# Substitutions in a minibinder against an Adineta galectin

A loop leucine, flanked by an arginine and a nearby phenylalanine, marked the site on this galectin from Adineta. The second and third helices of an 80-residue minibinder met over it. All structures and binding effects were computed, not measured, and may be mistaken.

Target sequence: MWISGWPGQCRRMDDGQTFETIKRLTFNCAVGRNSYSTGNHRIRIKLHYGSAFVGIRSRHIQVEPNLNKMYCGTPSTYGWYTHGRRFVDGQWDGERIHISNADGAVIELTLHCNEHRLSIVICKDSSERDEIEVNDLHCPFPWCLFVQINRIGARLSLV

Starting binder: GVRLTEKQKAELKAEFDKRVKAVKTRDELVALMKSYVEEAVARLLAENPEYSQKQRDELFNAVEDYMTLQTIDHQNKPPN

Structure prediction before any mutation:
């Protein structure tokens, strides 16, 4: 289930499993309902159309609503933009994923809570994978799924 | 579908980087990105008047995606 941080520019569908932008030039985020503090957790996401940031942040570090904010660039945010960029505590940390078009891709995010690691596999025509060490001072438990979507009609689902 | 060439990307980046120099806040940076995307799309559409609505949408998406990445790069720079 998704909790949107910016109403009026996105919508939730399919009993809260699908998140979609409905307006151009907006940056919308959603936070997963579940919190994670221990063990391994696999989250599968279908990116139907568009580009997205997929990752985690601490439940304790709130996202401030702002029409002009690029949420993947904010503190506590760890993950990947589907166009390749990796973010560590909201800072760009290189390009690790080499996919020119992620439409239709299946993304598997694995939360290795006990090891303080976050890993990704993005599958479309081939698979791309990467891993991030998560600093527990900047992203204290519990972790939650965090996504940002871009482009009108961009749509992703928990699967 | 319609995509930006490497030459088009370089030209967009160069002009955007120039305009970013006058920007003082992250909110101004994103606002600049939004206005620049609309301007750039309008210019490229004028150069391609035969584009269908699907092609116009594809162009907008390509410019928006590329400029979103450029804006992210600038958000990570230290202020000067």
């Amino acid at each position: 289930m998704w909790i949107s941080g910016w109403p009026g520019q996105c919508r939730r569908m399919d009993d809260g499993q699908t998140f979609e932008t409905i307006k151009r030039l907006t940056f919308n985020c959603a936070v997963g309902r579940n919190s994670y503090s221990t063990g391994n957790h696999r989250i599968r996401i279908k990116l139907h159309y568009g580009s997205a940031f997929v990752g985690i942040r601490s439940r304790h570090i709130q996202v401030e609503p702002n029409l002009n904010k690029m949420y993947c660039g904010t503190p506590s945010t760890y993950g990947w933009y589907t166009h390749g960029r990796r973010f560590v505590d909201g800072q760009w940390d290189g390009e690790r994923i080499h996919i020119s078009n992620a439409d239709g891709a299946v993304i598997e995010l694995t939360l290795h809570c006990n090891e303080h690691r976050l890993s990704i596999v993005i599958c479309k025509d081939s698979s791309e994978r990467d891993e991030i060490e998560v600093n527990d001072l900047h992203c204290p438990f519990p972790w939650c799924l965090f996504v940002q979507i871009n482009r009108i009609g961009a749509r992703l689902s928990l699967v | 579908g319609v995509r930006l060439t490497e030459k088009q990307k370089a030209e967009l980046k160069a002009e955007f980087d120039k305009r970013v120099k006058a920007v003082k806040t992250r909110d101004e940076l994103v606002a600049l990105m939004k206005s620049y995307v609309e301007e750039a799309v309008a210019r490229l559409l004028a150069e391609n008047p035969e584009y269908s609505q699907k092609q116009r949408d594809e162009l907008f998406n390509a410019v928006e995606d590329y400029m979103t990445l450029q804006t992210i790069d600038h958000q990570n720079k230290p202020p000067n």

That leucine was target L25, lying between R24 and F27 in the same loop. The binder's third helix continued past target R151, M70, Y81 and R85 to W92. Each mutant was made from the current lead, initially the starting binder, and compared with it. All substitutions were in the binder.

## F to D at position 60, L to S at position 69

These third-helix substitutions were expected to reduce affinity greatly. Binder F60 had rested on target R24 and L25, and binder L69 on target Y81 and H83. The mutant could not be placed reliably. Removing two nonpolar surfaces probably weakened packing, although their shares could not be separated.

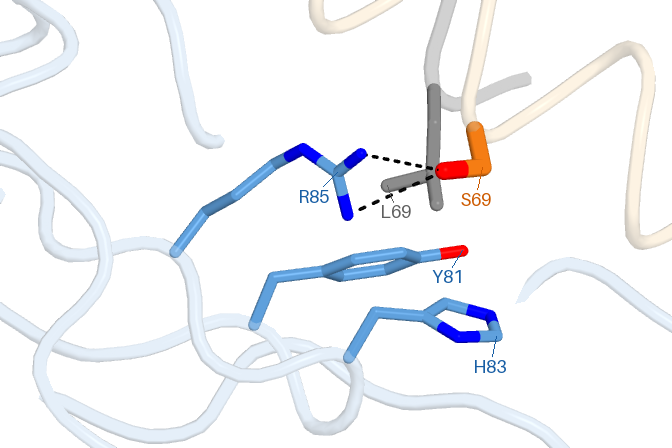
L to S at position 69 near target Y81, H83 and R85, with the old side chain gray, the new one orange and target residues blue. The close-ups each come from a single predicted structure, whose polar contacts are dashed; only those that persist from model to model count as bonds in the text.

## E to Q at position 64

Replacing E with Q in the third helix was expected to reduce affinity. Binder Q64 kept the packing and backbone hydrogen bond with target L25 and added a backbone bond to target N150, but lost the salt bridge to target R24. Binder N61 also lost its bond to R24, suggesting that the charge had helped organize this region.

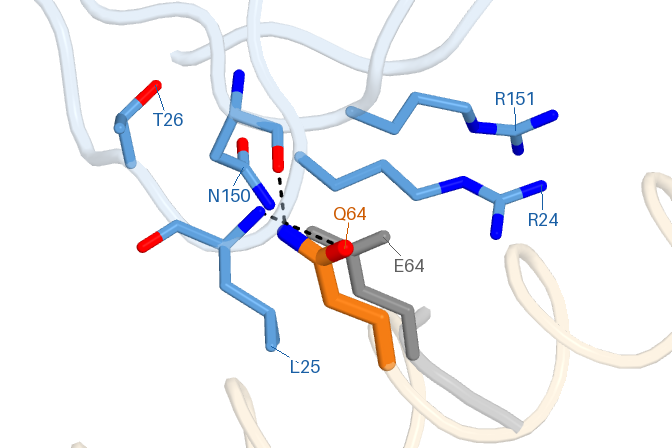
E to Q at position 64, with target R24, L25, N150 and R151.

## M to Y at position 33, L to D at position 69

Together, these substitutions were expected to leave affinity about the same. In the second helix, Y33 reached target L25 as well as F27, which methionine had already contacted. Binder D69 traded target Y81 and H83 for R85, while binder N76 left target W92. Gains and losses may have cancelled, and the lead was retained.

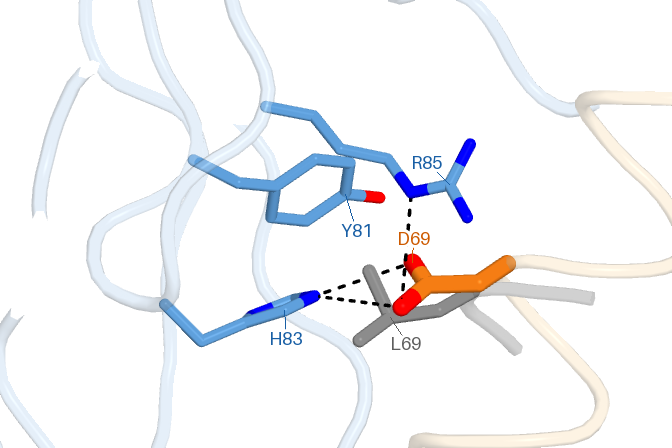
L to D at position 69, with target Y81, H83 and R85.

## E to D at position 64, I to E at position 72

A large reduction in affinity was expected from this third-helix pair, and no dependable complex emerged. The shorter aspartate may have fallen short of target R24 and the L25 backbone. Glutamate also put a charge where binder I72 had packed against target M70 and Y81.

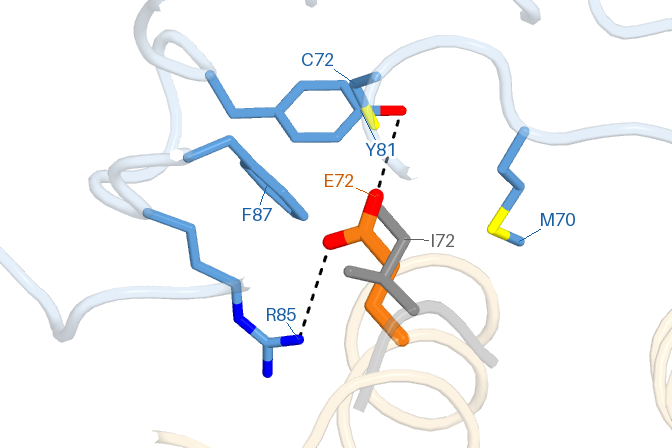
I to E at position 72, with target M70, Y81, R85 and F87.

## V to H at position 30, N to E at position 61

This mutant was expected to have reduced affinity, and its placement was uncertain. Second-helix V30 had fitted against target F27 and N68, where histidine may have been too bulky. Third-helix N61 had hydrogen-bonded to target R24 and Y49, an arrangement that the longer glutamate might not reproduce.

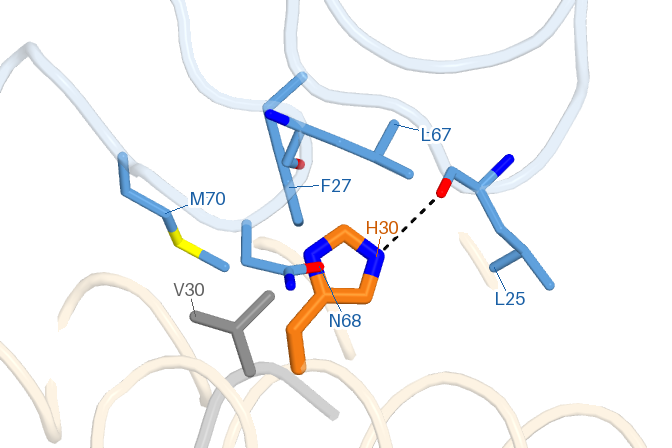
V to H at position 30, with target L25, F27 and N68.

## V to T at position 37, N to R at position 61

Affinity was expected to fall sharply with these substitutions. Threonine introduced a hydroxyl where second-helix V37 had touched target L25, and arginine brought positive charge to a position beside target R24 and R151. Repulsion was a plausible cause, but without a reliable model this remained an inference.

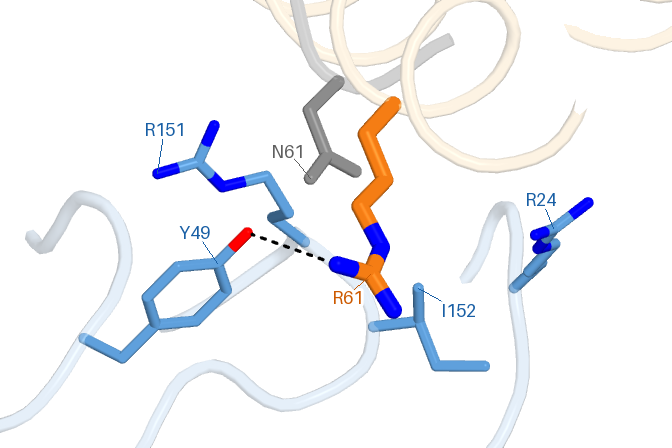
N to R at position 61, with target R24, Y49 and R151.

## F to M at position 60

On its own, F to M was expected to reduce affinity. Binder M60 still touched target R24 but no longer L25, and binder D57 lost its salt bridge to R24. A flexible nonpolar chain apparently could not replace a broad ring spanning both target residues.

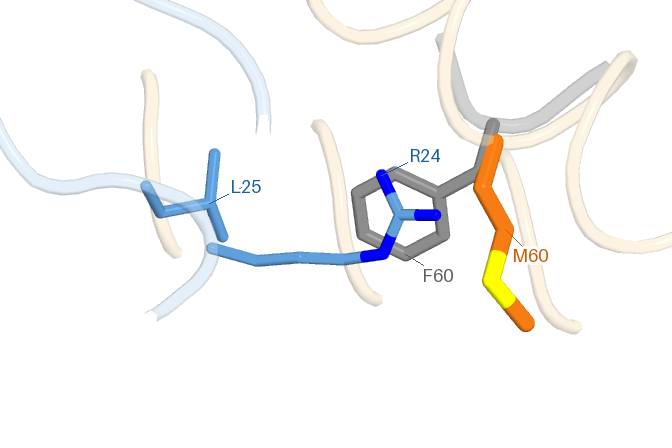
F to M at position 60, with target R24 and L25.

## R to T at position 26

No appreciable change in affinity was expected from this second-helix substitution. Binder R26 had only grazed target N68 and G73, and threonine still brushed N68. There was evidently little to lose in this background, and the lead kept its arginine.

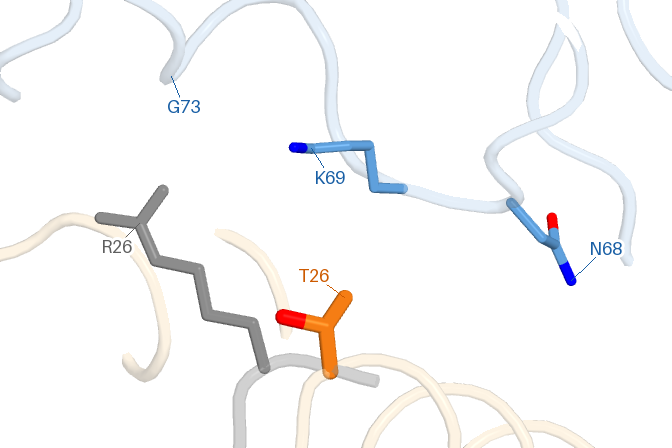
R to T at position 26, with target N68, K69 and G73.

## I to M at position 72, Q to L at position 75

These third-helix substitutions were expected to enhance affinity, and the mutant became the current lead. Binder M72 retained target M70 and Y81 and extended to R85 and F87, while L75 offered target M70 a nonpolar partner. Elsewhere, binder D27 gained a salt bridge to target K69, and binder N76 a hydrogen bond to the target W92 backbone. Fuller hydrophobic packing was a likely explanation, though neither substitution was tested alone.

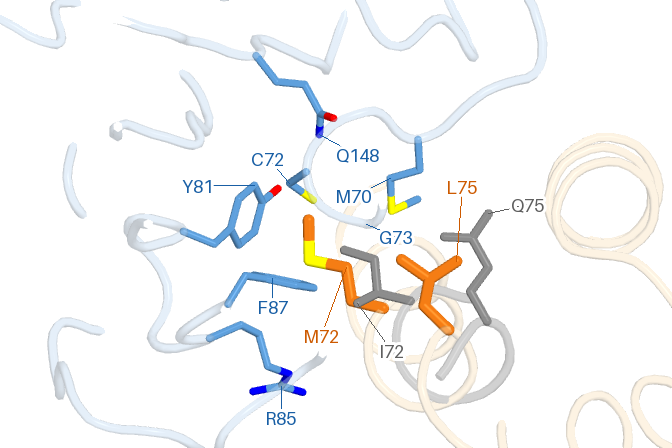
I to M at position 72 and Q to L at position 75, with target M70, Y81, R85 and F87.

## F to Q at position 60

Glutamine here was expected to reduce affinity greatly. Like methionine, it contacted target R24 but not L25. Binder D57 lost its salt bridge to R24, and binder D27 its links to target N66 and K69. The result again suggested that the ring over L25 helped seat the binder.

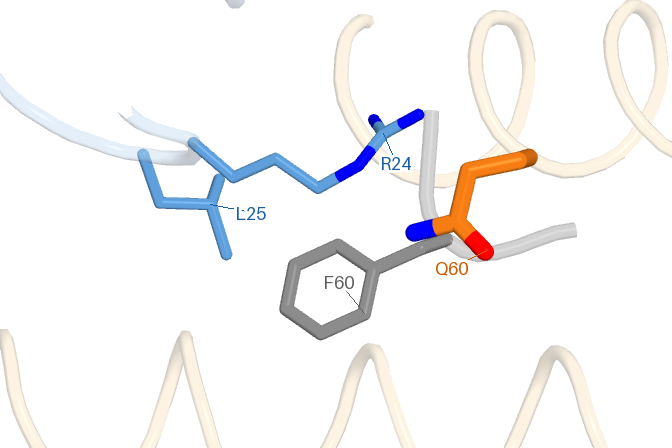
F to Q at position 60, with target R24 and L25.

## D to W at position 57, L to Q at position 69

This third-helix pair was expected to cost much affinity, and gave no trustworthy binding geometry. Tryptophan removed the acid that paired with target R24, while glutamine replaced a leucine lying on target Y81 and R85. Because an earlier mutant had tolerated a polar residue at 69, position 57 was the likelier, though unproven, cause.

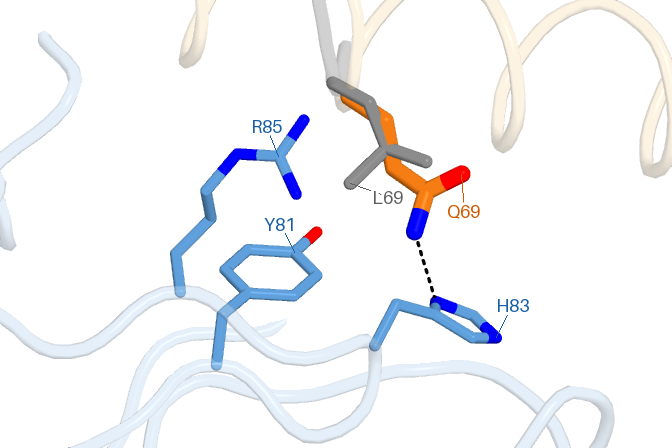
L to Q at position 69, with target Y81, H83 and R85.

## R to K at position 26, E to D at position 64

Both substitutions conserved charge, yet a large loss of affinity was expected. Binder R26 had by then formed a hydrogen bond to the target G73 backbone, which lysine lost. Binder D64 gave up the packing and backbone bond with target L25; binder N61 lost its bond to target R24, and binder T68 left target F27. Side-chain reach seemed to matter, although neither substitution was isolated.

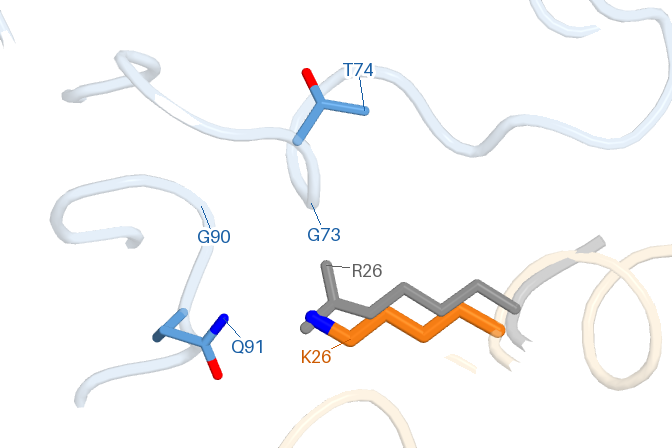
R to K at position 26, with target G73, G90 and Q91.

## L to E at position 69, N to A at position 76

These third-helix substitutions were expected to reduce affinity. Binder E69 formed a salt bridge with target R85 but left Y81. Binder A76 still touched target W92, but could not hydrogen-bond to its backbone and lost Q91. The new ion pair apparently did not repay these losses.

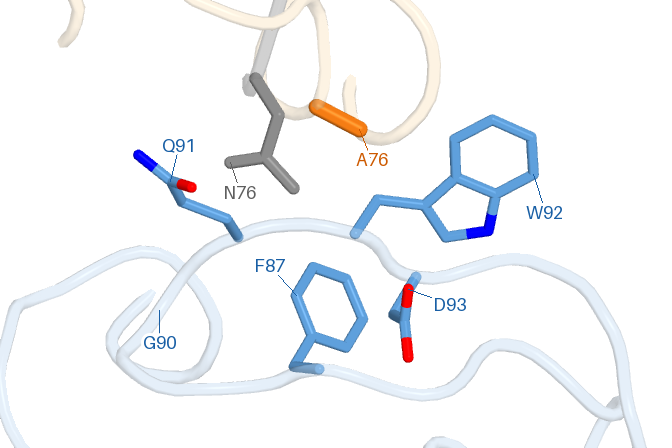
N to A at position 76, with target Q91 and W92.

## F to D at position 60, N to W at position 61

Substituting these neighbors was expected to reduce affinity severely. Binder D60 formed a salt bridge with target R24 but left L25, and W61 lay on target R151 without asparagine's bond to R24. Binder E38 gained a salt bridge to R24 as D57 lost its own, and binder D27 lost target N66 and K69. The added charge pairs seemed a poor exchange for the original fit.

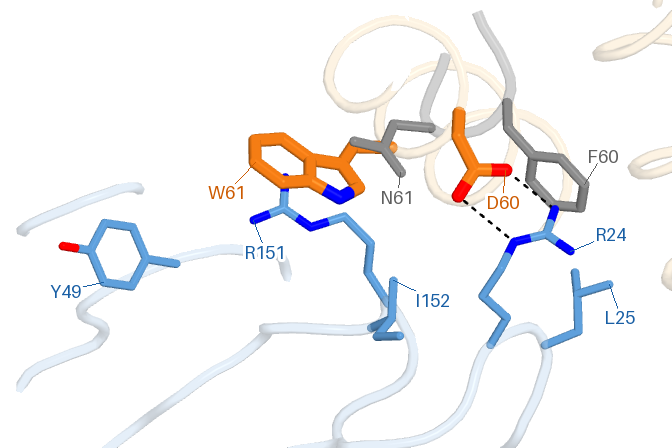
F to D at position 60 and N to W at position 61, with target R24, L25, Y49 and R151.

## R to Q at position 26, K to D at position 34

A steep reduction in affinity was expected from this second-helix pair, which could not be positioned with confidence. Binder K34 had hydrogen-bonded to target N68 and the backbones of L25 and L67, while packing on L25 and F27. A short acid could not supply those hydrogen-bond donors. Replacing binder R26 may also have cost its bond to target G73.

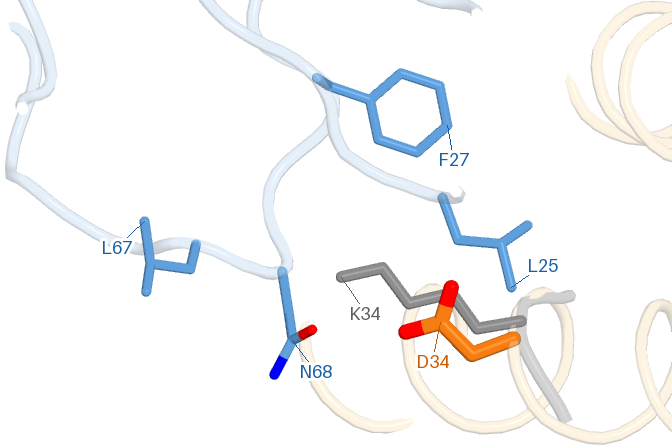
K to D at position 34, overlaid on the earlier design's pose, with target L25, F27, L67 and N68.

## D to E at position 27, P to S at position 79

This pair was expected to enhance affinity, and both substitutions were carried forward. Second-helix E27 kept the hydrogen bond to target N66 and packed on N68, but lacked the salt bridge to K69. Position 79, in the terminal loop, had no persistent target contact with either residue. The contacts did not clearly explain the gain.

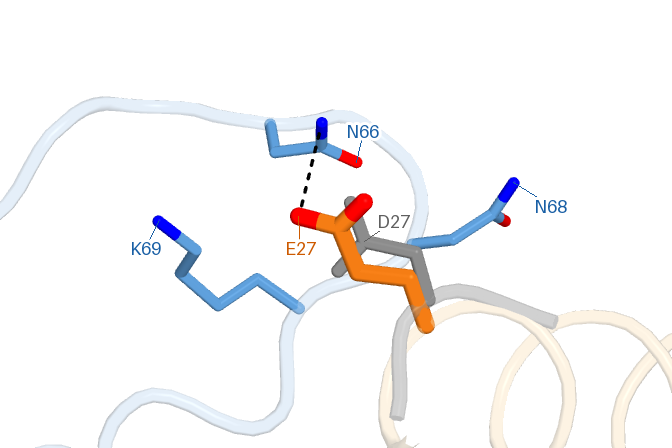
D to E at position 27, with target N66, N68 and K69.

## P to F at position 78

Phenylalanine in the terminal loop was expected to enhance affinity, making this mutant the current lead. Neither side chain maintained contact with the target, but binder N80 now packed on target P75. Removing proline may have let the tail settle differently, an indirect effect.

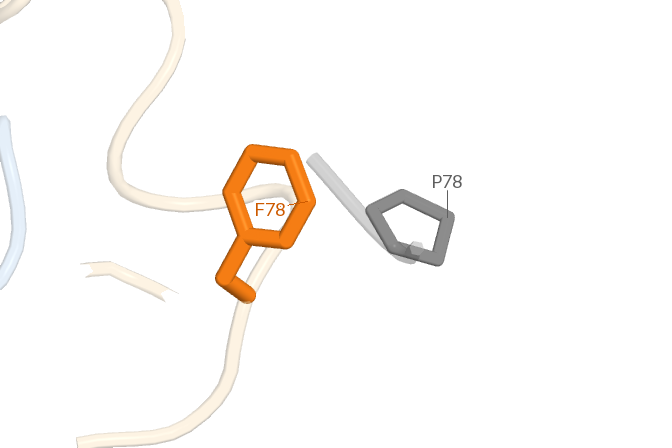
P to F at position 78, with the old binder overlaid on the new pose and no target residue close enough to draw.

## E to V at position 27

Affinity was expected to change little with valine here. Binder E27 had packed on target N68, whereas V27 only skimmed N66 and N68. Binder A31 gained contact with N68, perhaps compensating, and the lead kept its glutamate.

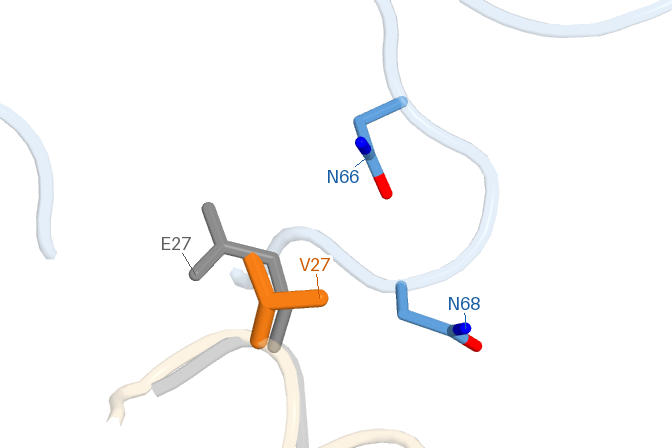
E to V at position 27, with target N66 and N68.

## The final design and the target's preferences

The best design carried D to E at position 27, I to M at 72, Q to L at 75, P to F at 78 and P to S at 79. Its interface was modelled with confidence, and it was expected to have much greater affinity than the starting binder.

Final binder: GVRLTEKQKAELKAEFDKRVKAVKTREELVALMKSYVEEAVARLLAENPEYSQKQRDELFNAVEDYMTLQTMDHLNKFSN

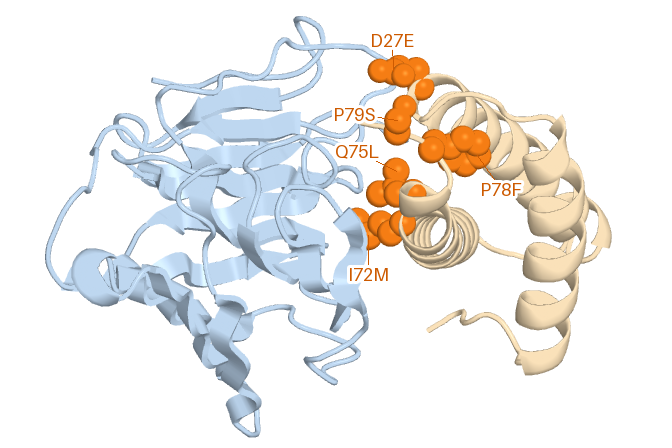
The final complex, with the target pale blue, the binder pale orange and substituted side chains as orange spheres.

The predictions favored enclosing target L25 and F27, with an aromatic ring at binder position 60 and nonpolar residues at 30, 33 and 37. They also favored long side chains reaching the target backbone: glutamate at 64 and, less directly tested, lysine at 34. Binder D57, N61 and D65 complemented target R24 and R151.

Farther along, the predictions favored binder M72 and L75 together over target M70 and F87, with binder D73 pairing with target R85 and binder N76 bonding to the W92 backbone. Positions 26 and 27 appeared more tolerant, and replacing proline at 78 helped.

The clearest substitutions to avoid were those removing the ring at 60 or the charge at 64. Paired mutants also argued against shortening 34 or 64, placing bulky residues at 57 or 61, and trading nonpolar packing for extra salt bridges.